The target is nitrilotriacetate monooxygenase from Rhodobacteraceae bacterium WD3A24.

Target sequence: MANFATGVAVVTTRDTDGTPYGVTVNSFNSVSLDPPLVLWSLGLDAFSYPVFHRAAGFAVNLLADDQQDICRLFASRQERRFDRVAWQAGPLGLPLLDGAVARFSCVFWARYPGGDHEIMVGRVISCTRGPGRPLLYSQGRFGSAAPG

Starting minibinder: GYYLSEEEIRETYVLLIEKIEKIKEKEERKNYLLYLKRFGESLKKYGMPSPSEVLSPKTLKKYEKYVKEVQ

Predicted structure:
Amino acid sequence: MANFATGVAVVTTRDTDGTPYGVTVNSFNSVSLDPPLVLWSLGLDAFSYPVFHRAAGFAVNLLADDQQDICRLFASRQERRFDRVAWQAGPLGLPLLDGAVARFSCVFWARYPGGDHEIMVGRVISCTRGPGRPLLYSQGRFGSAAPG
Amino acid sequence: GYYLSEEEIRETYVLLIEKIEKIKEKEERKNYLLYLKRFGESLKKYGMPSPSEVLSPKTLKKYEKYVKEVQ
């Protein structure tokens, strides 16, 4: 695991009162093409776990290599994090972060136990792409994919 | 560029309705009711088929019932 490079994403949602929430993960992966499913996992001790546990959907915002500050922000418990980033409401009202290399808007498909994490599976209903190269995480360090 | 086939649209509506019927916890269920409404609104925004064009009469009745419930 420590020698495996993974993409870095911020997973976003809105609670029923419209409050946006987000959490940085490095566990995003595709699962299925038909139906189009993606997965990620969230620690049971995460501050945002109760919101995501009851959510009906989420967006996955794959970060660009120039978005390390956004990565750190959504890995923290800082307040008013959505006041400090550029974002827009997308399909289902989900927060989509500006500058992300890809954004997947999802309806929850299923949740599965994963030890000290919960595995979150979503059915993709929209996918958009942005410019730039993905932010990668390997051996406890950030990096990016080689150009071209 | 946003596009879903009629089958994908139908499957997503059925998924949301099944969640609404299964889930008893009030806040979680409310989220799925809101998303049912928002899914329809998103499809309309992008010129996709309406619920009446893709859903069976039985499923359409459920859709109409649950959308009213969130209003």

Every structure and every change in binding described here was computed, not measured.

## Variant 1: L15V/E28Y/L34K

For L15V/E28Y/L34K, predicted affinity fell sharply. In the starting design, our first template, the binder's Leu15 lay against the target's Val107, Trp109 and Arg123. Binder Glu28 formed a salt bridge with target Arg111, and binder Leu34 rested on target Thr16. The variant could not be placed reliably. Losing the salt bridge may have hurt, but the swaps could not be separated.

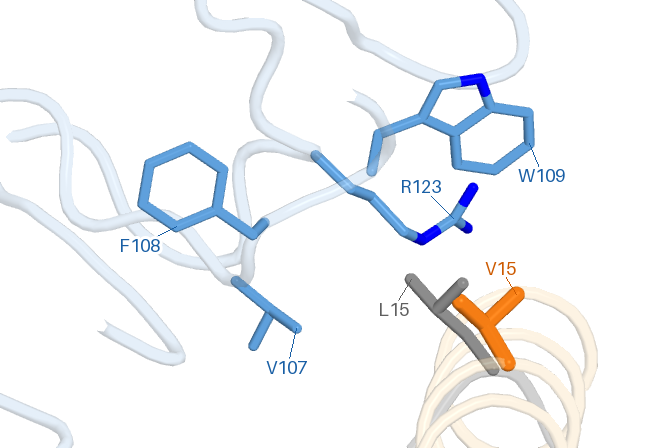
L15V laid onto the earlier pose beside target Val107, Phe108, Trp109 and Arg123, with the old side chain gray, the new one orange and target residues blue. Each close-up shows one of several predicted models, with close polar atoms joined by dashes; the description keeps to bonds found in a majority of the models.

## Variant 2: M48K

Relative to the template, M48K seemed to disfavor complex formation in the model. Met48, in a binder loop, had no lasting contact with the target, yet with lysine the binder's placement became uncertain. The contacts offered no explanation, though methionine may have supported the binder's own fold.

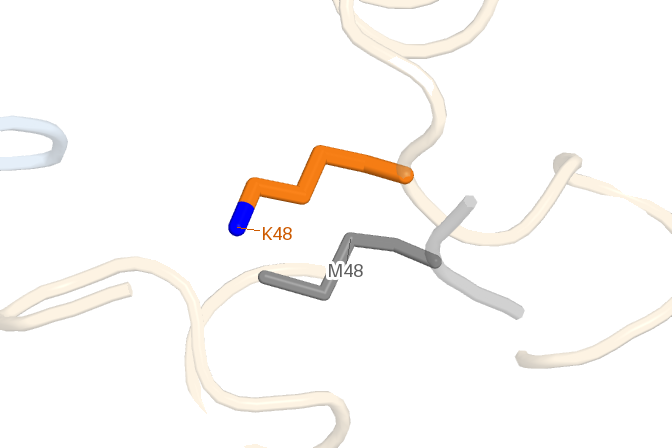
M48K, with no target residue close enough to draw.

## Variant 3: L34M

The L34M variant was dropped, with weaker predicted binding. Methionine met target Thr16 from the binder's second helix, just as leucine had. Elsewhere, binder Tyr2 came away from target Ile125 and Ser126, so the more flexible side chain may have acted indirectly.

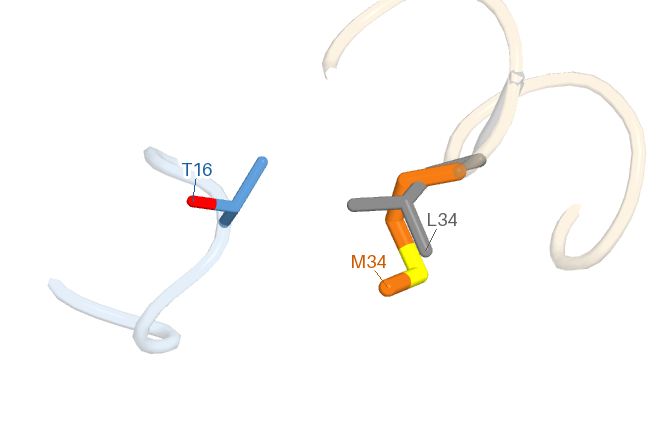
L34M beside target Thr16.

## Variant 4: E8Q/E11R/L16M

For E8Q/E11R/L16M, computed affinity declined steeply. In the binder's first helix, Glu11 had formed a salt bridge with target Arg123, Glu8 had grazed that arginine, and Leu16 had touched target Val107. No dependable pose emerged for the variant. Removing two acids and setting an arginine opposite Arg123 plausibly caused repulsion, though the methionine could have contributed.

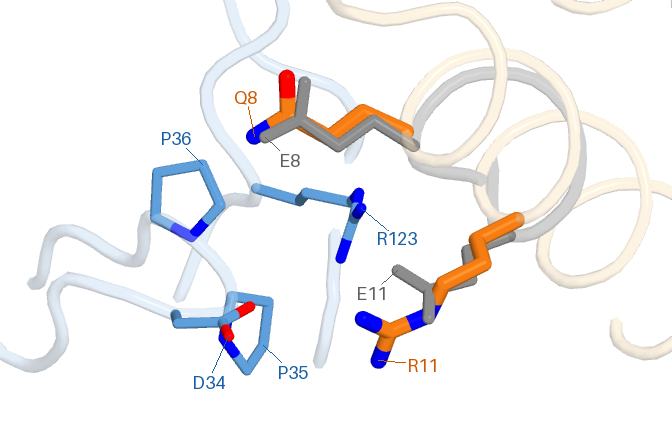
E8Q and E11R with target Asp34, Pro35, Pro36 and Arg123.

## Variant 5: Y35F

Y35F was predicted to favor complex formation, and it became the template. Tyr35, on the binder's second helix, had sat against target Ala56, Gly57, Leu92 and Leu94. Phenylalanine kept those neighbors and also reached Val107. I would infer that this largely nonpolar patch suited a ring with no hydroxyl to bury.

The pose shifted too. Binder Tyr2 moved from target Ile125 and Ser126 to Gly90, Leu96 and Thr128, while binder Leu15 left target Trp109. The benefit may therefore have come partly from reseating the binder.

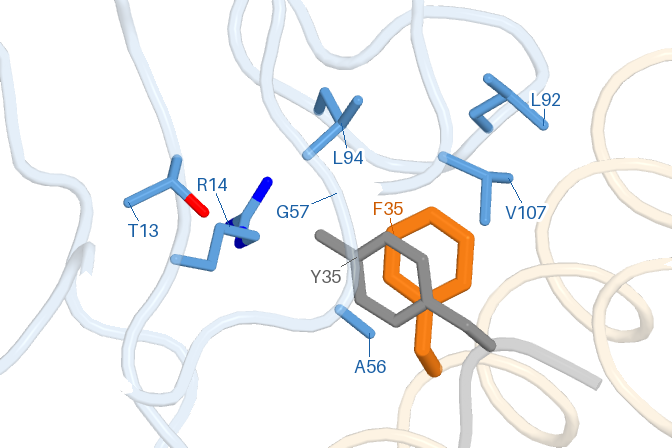
Y35F among target Thr13, Arg14, Ala56, Gly57, Leu92, Leu94 and Val107.

## Variant 6: S5N

The S5N variant brought neither gain nor loss in predicted binding. Position 5 lay in the binder's opening loop, where neither serine nor asparagine engaged the target consistently. The template kept its serine.

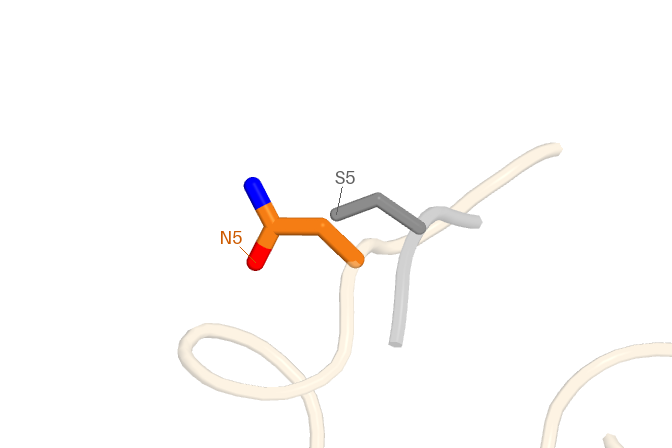
S5N, with no target residue within drawing range.

## Variant 7: E11I/L15A/S42R

For E11I/L15A/S42R, predicted affinity improved, and all three swaps entered the template. Binder Ile11 replaced the salt bridge to target Arg123 with nonpolar contact, which the long aliphatic stretch of an arginine can offer. Binder Ala15 only brushed target Val107, where leucine had covered Val107 and Arg123.

On the binder's second helix, Ser42 had hydrogen-bonded to the backbone of target Gly90 and Pro91. Arg42 kept the Gly90 bond and lay along Pro91 and Gly93. Binder Tyr32 also gained target Ala55, while binder Tyr2, Leu16 and Leu34 lost contact with target Thr128, Val107 and Thr16, respectively. No single swap could be credited, but the Arg123 salt bridge was evidently dispensable in this combination.

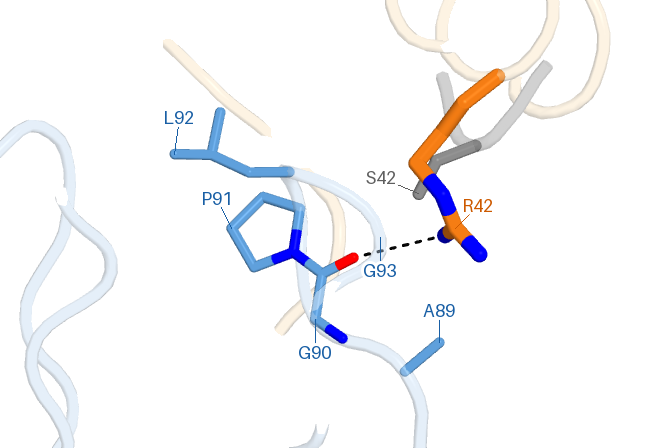
S42R beside target Ala89, Gly90, Pro91, Leu92 and Gly93.

## Variant 8: A15I

Relative to the template, A15I favored the modelled complex and was carried forward. Where the binder's alanine had scarcely reached target Val107, isoleucine settled against Val107, Trp109 and Arg123. The larger hydrophobic side chain probably filled space that alanine had left over these target strands. This showed an advantage over alanine, but was not a direct comparison with the original leucine.

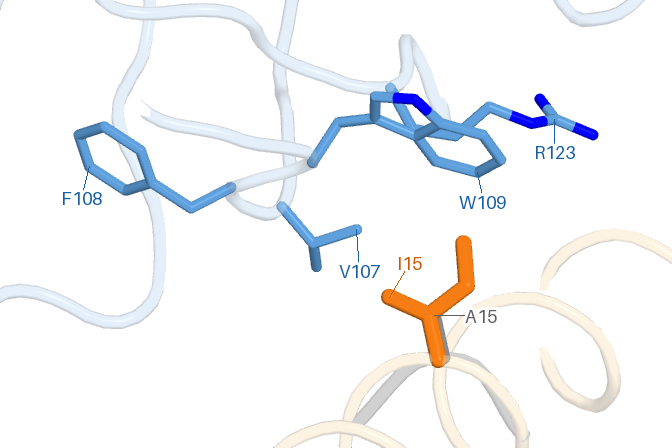
A15I beside target Val107, Phe108, Trp109 and Arg123.

## Variant 9: T12I

The T12I variant was discarded, with far weaker predicted binding. Thr12, in the binder's first helix, had only skimmed target Leu92, Val107 and Ile125. Isoleucine made firmer contact with Leu92 and Ile125, but binder Ile15 lost target Trp109, and binder Tyr32 lost a hydrogen bond to the backbone of target Ala55. Hydrophobic neighbors did not guarantee room for more bulk, and I suspect isoleucine wedged the surfaces out of alignment.

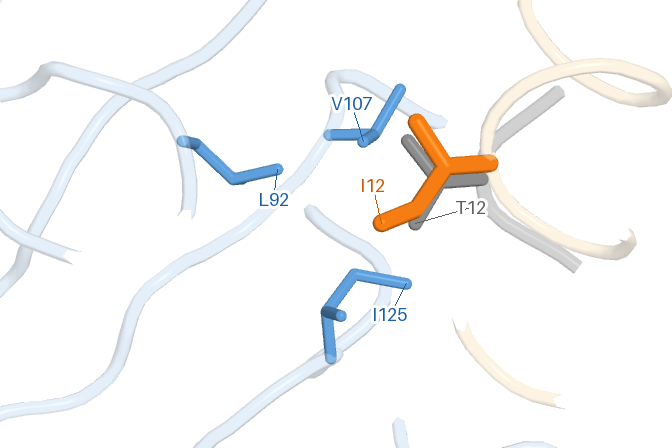
T12I beside target Leu92, Val107 and Ile125.

## Variant 10: S52E

For S52E, computed affinity held steady, and the swap was not kept. This binder loop position stayed clear of the target with either residue, so the added negative charge had no evident partner to attract or repel.

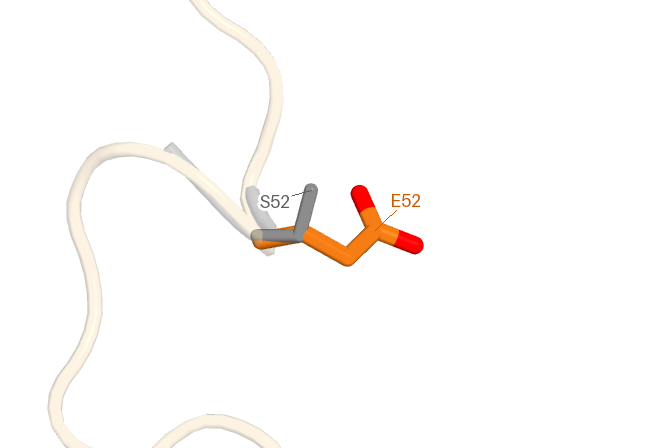
S52E, with no target residue near enough to show.

## Variant 11: E27K

E27K seemed to leave predicted complex formation unaffected, so the template stood. Glu27, on the binder's second helix, had hydrogen-bonded to target Thr16 in the starting design, but by now only grazed Thr16 and Arg54. Lysine made no persistent contact. The position appeared peripheral enough to tolerate a charge reversal.

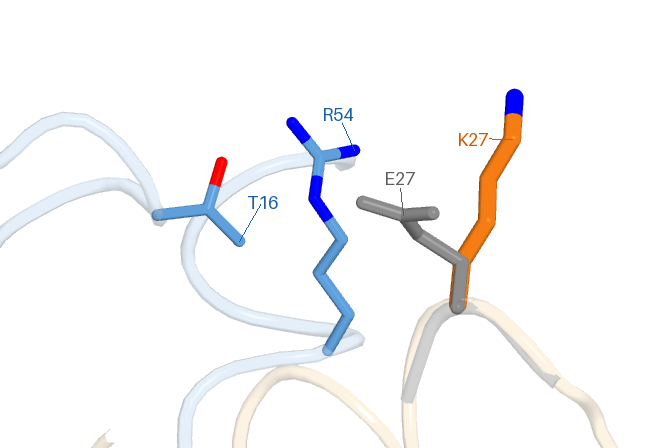
E27K near target Thr16 and Arg54.

## Variant 12: E7K

The E7K variant was set aside, since it was predicted to bind less well. Neither side chain at this position in the binder's first helix held on to the target, so contacts did not account for the loss. A positive charge near a helix's N-terminus can be destabilizing, but that remained conjecture here.

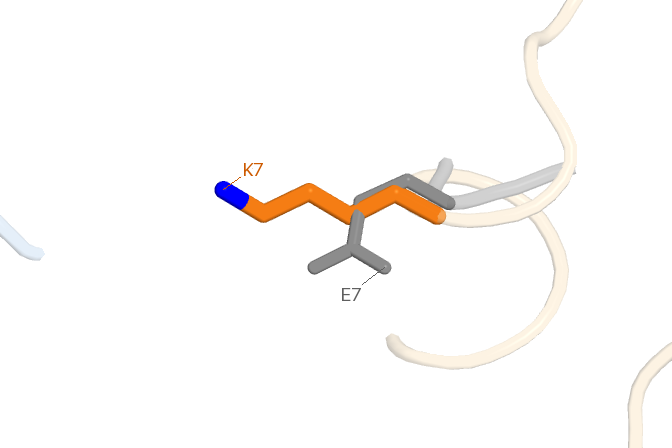
E7K, with no target residue close enough to appear.

## Variant 13: I11E/T12I/I15L

For I11E/T12I/I15L, predicted affinity dropped a long way. Binder Glu11 restored the salt bridge to target Arg123, while Leu15 kept target Val107 and Trp109 but gave up Arg123. Binder Ile12 pressed on target Ile125. Although binder Phe35 gained target Val107, the binder's opening loop loosened, with Tyr2 leaving target Gly90 and Leu96, and Leu4 leaving target Pro91. T12I had been costly alone and was the likeliest cause, so this said little about the two reversions.

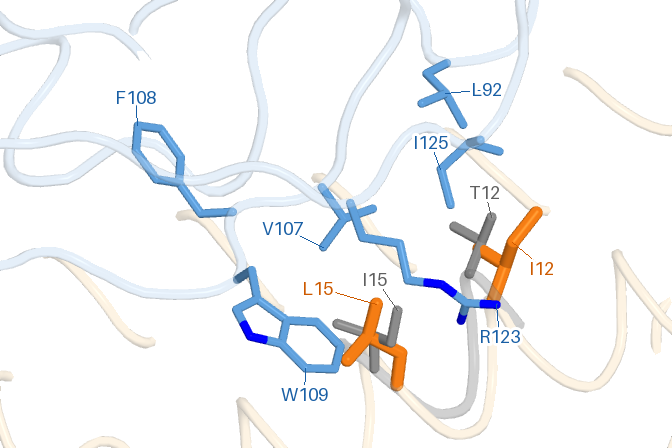
I15L and T12I with target Leu92, Val107, Phe108, Trp109, Arg123 and Ile125.

## Variant 14: T12I/Y13F/K58E

Relative to the template, T12I/Y13F/K58E strongly disfavored the computed complex. Binder Ile12 again leaned on target Leu92 and Ile125, and binder Phe35 picked up Leu92. Position 13 in the binder's first helix and position 58 in its third made no regular target contact before or after. The simplest reading was crowding by Ile12 once more, which the other swaps failed to offset.

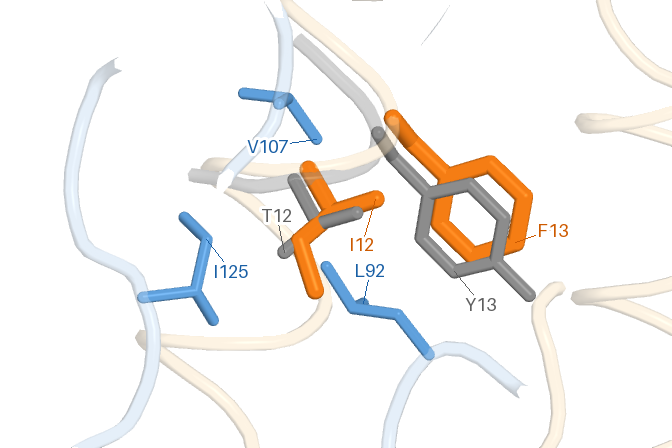
T12I and Y13F with target Leu92, Val107 and Ile125.

## Variant 15: K19I

The K19I variant was rejected, with much poorer predicted binding. From the binder's first helix, Lys19 had lain against target Trp109 and hydrogen-bonded to its backbone. Isoleucine, shorter and lacking a side-chain donor, made only glancing contact with target Val107 and Phe108. Binder Ile11 also left target Arg123, Glu28 left target Arg54, and Tyr32 lost its bond to target Ala55. Lysine's reach and terminal amine apparently supplied an anchor that helped seat both helices.

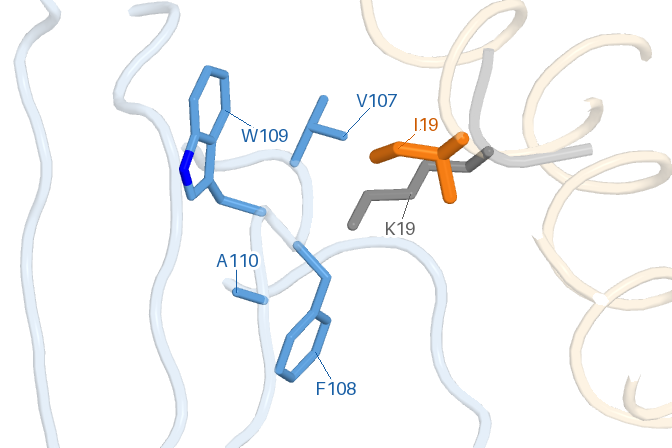
K19I beside target Val107, Phe108, Trp109 and Ala110.

## Variant 16: Y2R

For Y2R, modelled affinity was essentially unchanged, and the template kept tyrosine. Tyr2, in the binder's opening loop, had rested against target Gly90, Pro91 and Leu96. Arginine did not stay on the target, but binder Tyr3 moved onto Pro91. The neighboring ring may have compensated, or this edge of the interface may have contributed little.

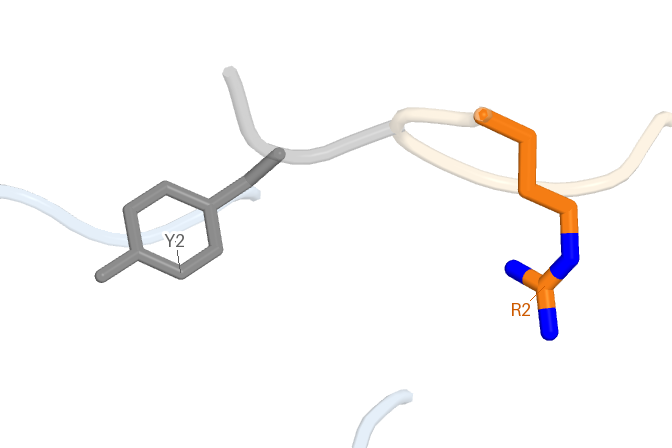
Y2R, with the old binder laid onto the new pose and no target residue close enough to draw.

## Variant 17: R38G/L43V/S52E

R38G/L43V/S52E appeared to make no difference to predicted complex formation and was not adopted. Glycine removed the hydrogen bond from Arg38, on the binder's second helix, to the backbone of target Thr16. Binder positions 43 and 52 remained off the target. That bond seemed expendable, unless the other swaps masked a cost.

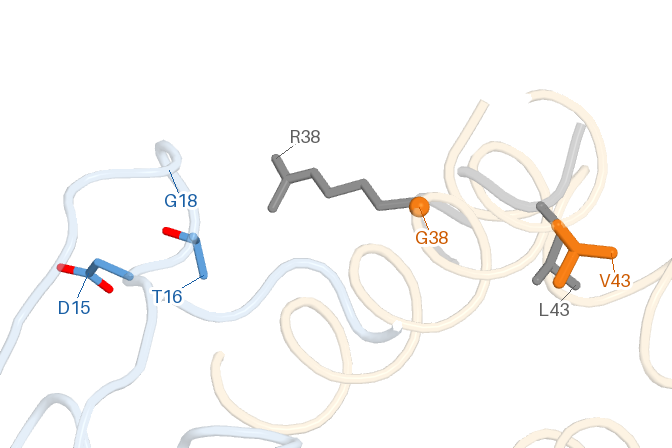
R38G and L43V with target Asp15, Thr16 and Gly18.

## Variant 18: L4Y

The L4Y variant was dropped, as predicted binding was far worse. Leu4, in the binder's opening loop, had fitted against target Pro91 and Ile125, and tyrosine extended this to Leu92 and Ser126. Binder Leu16 and Phe35 gained target Val107 and Leu92, respectively, but binder Ile15 lost target Trp109. As at position 12, extra bulk near target Ile125 may have distorted the fit despite adding contact.

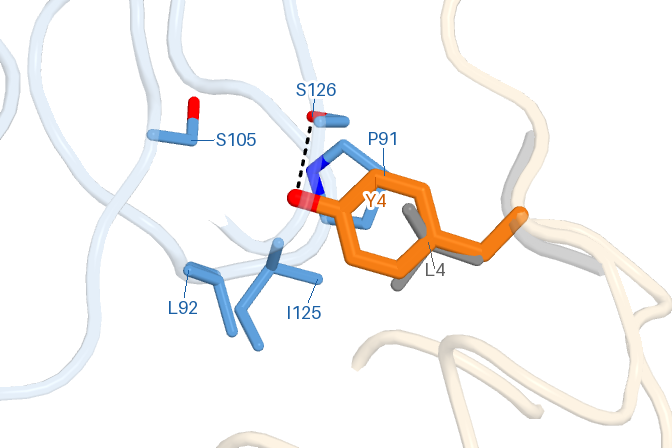
L4Y beside target Pro91, Leu92, Ser105, Ile125 and Ser126.

## The resulting design

The best design was variant 8, which differed from the start by E11I/L15I/Y35F/S42R. It was predicted to bind far better than the starting design, with a confidently modelled interface.

Final sequence: GYYLSEEEIRITYVILIEKIEKIKEKEERKNYLLFLKRFGERLKKYGMPSPSEVLSPKTLKKYEKYVKEVQ

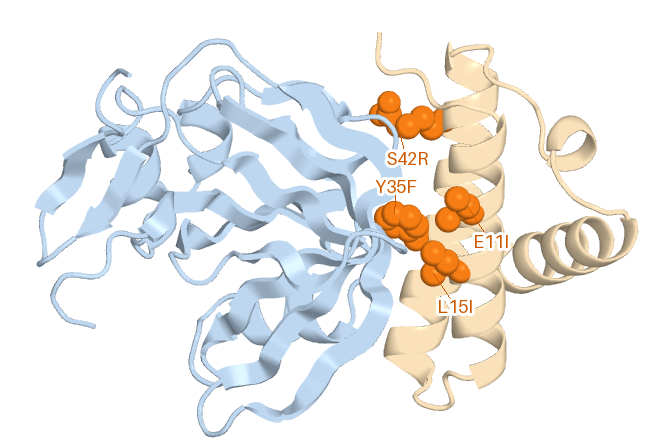
The whole final complex, with the target pale blue, the binder pale orange and side chains that differ from the start as orange spheres.

The predictions favored well-fitted hydrophobic side chains backed by polar anchors. On the binder's first helix, that meant isoleucine over alanine at 15, covering target Val107, Trp109 and Arg123, and a long hydrogen-bond donor, lysine, at 19 to reach the Trp109 backbone. On the second helix, it meant phenylalanine over tyrosine at 35, against target Ala56, Gly57 and Leu94. Binder Ile11 against target Arg123 and Arg42 against target Gly93 belonged to a favored combination, but neither was tested alone.

The final model also relied on binder Glu28 pairing with target Arg111, Asn31 and Tyr32 bonding to the backbone of target Arg54 and Ala55, and Phe39 covering target Leu92. None was swapped singly, so I would retain their chemistry on structural grounds alone. Binder positions 2, 5, 27, 52 and probably 38 tolerated the swaps tried.

Above all, the predictions argued against enlarging binder Leu4 or Thr12 near target Leu92 and Ile125, and against trading Lys19 for a shorter nonpolar residue. They also disfavored methionine at binder position 34, lysine at 7 or 48 and, less certainly, a positive charge facing target Arg123.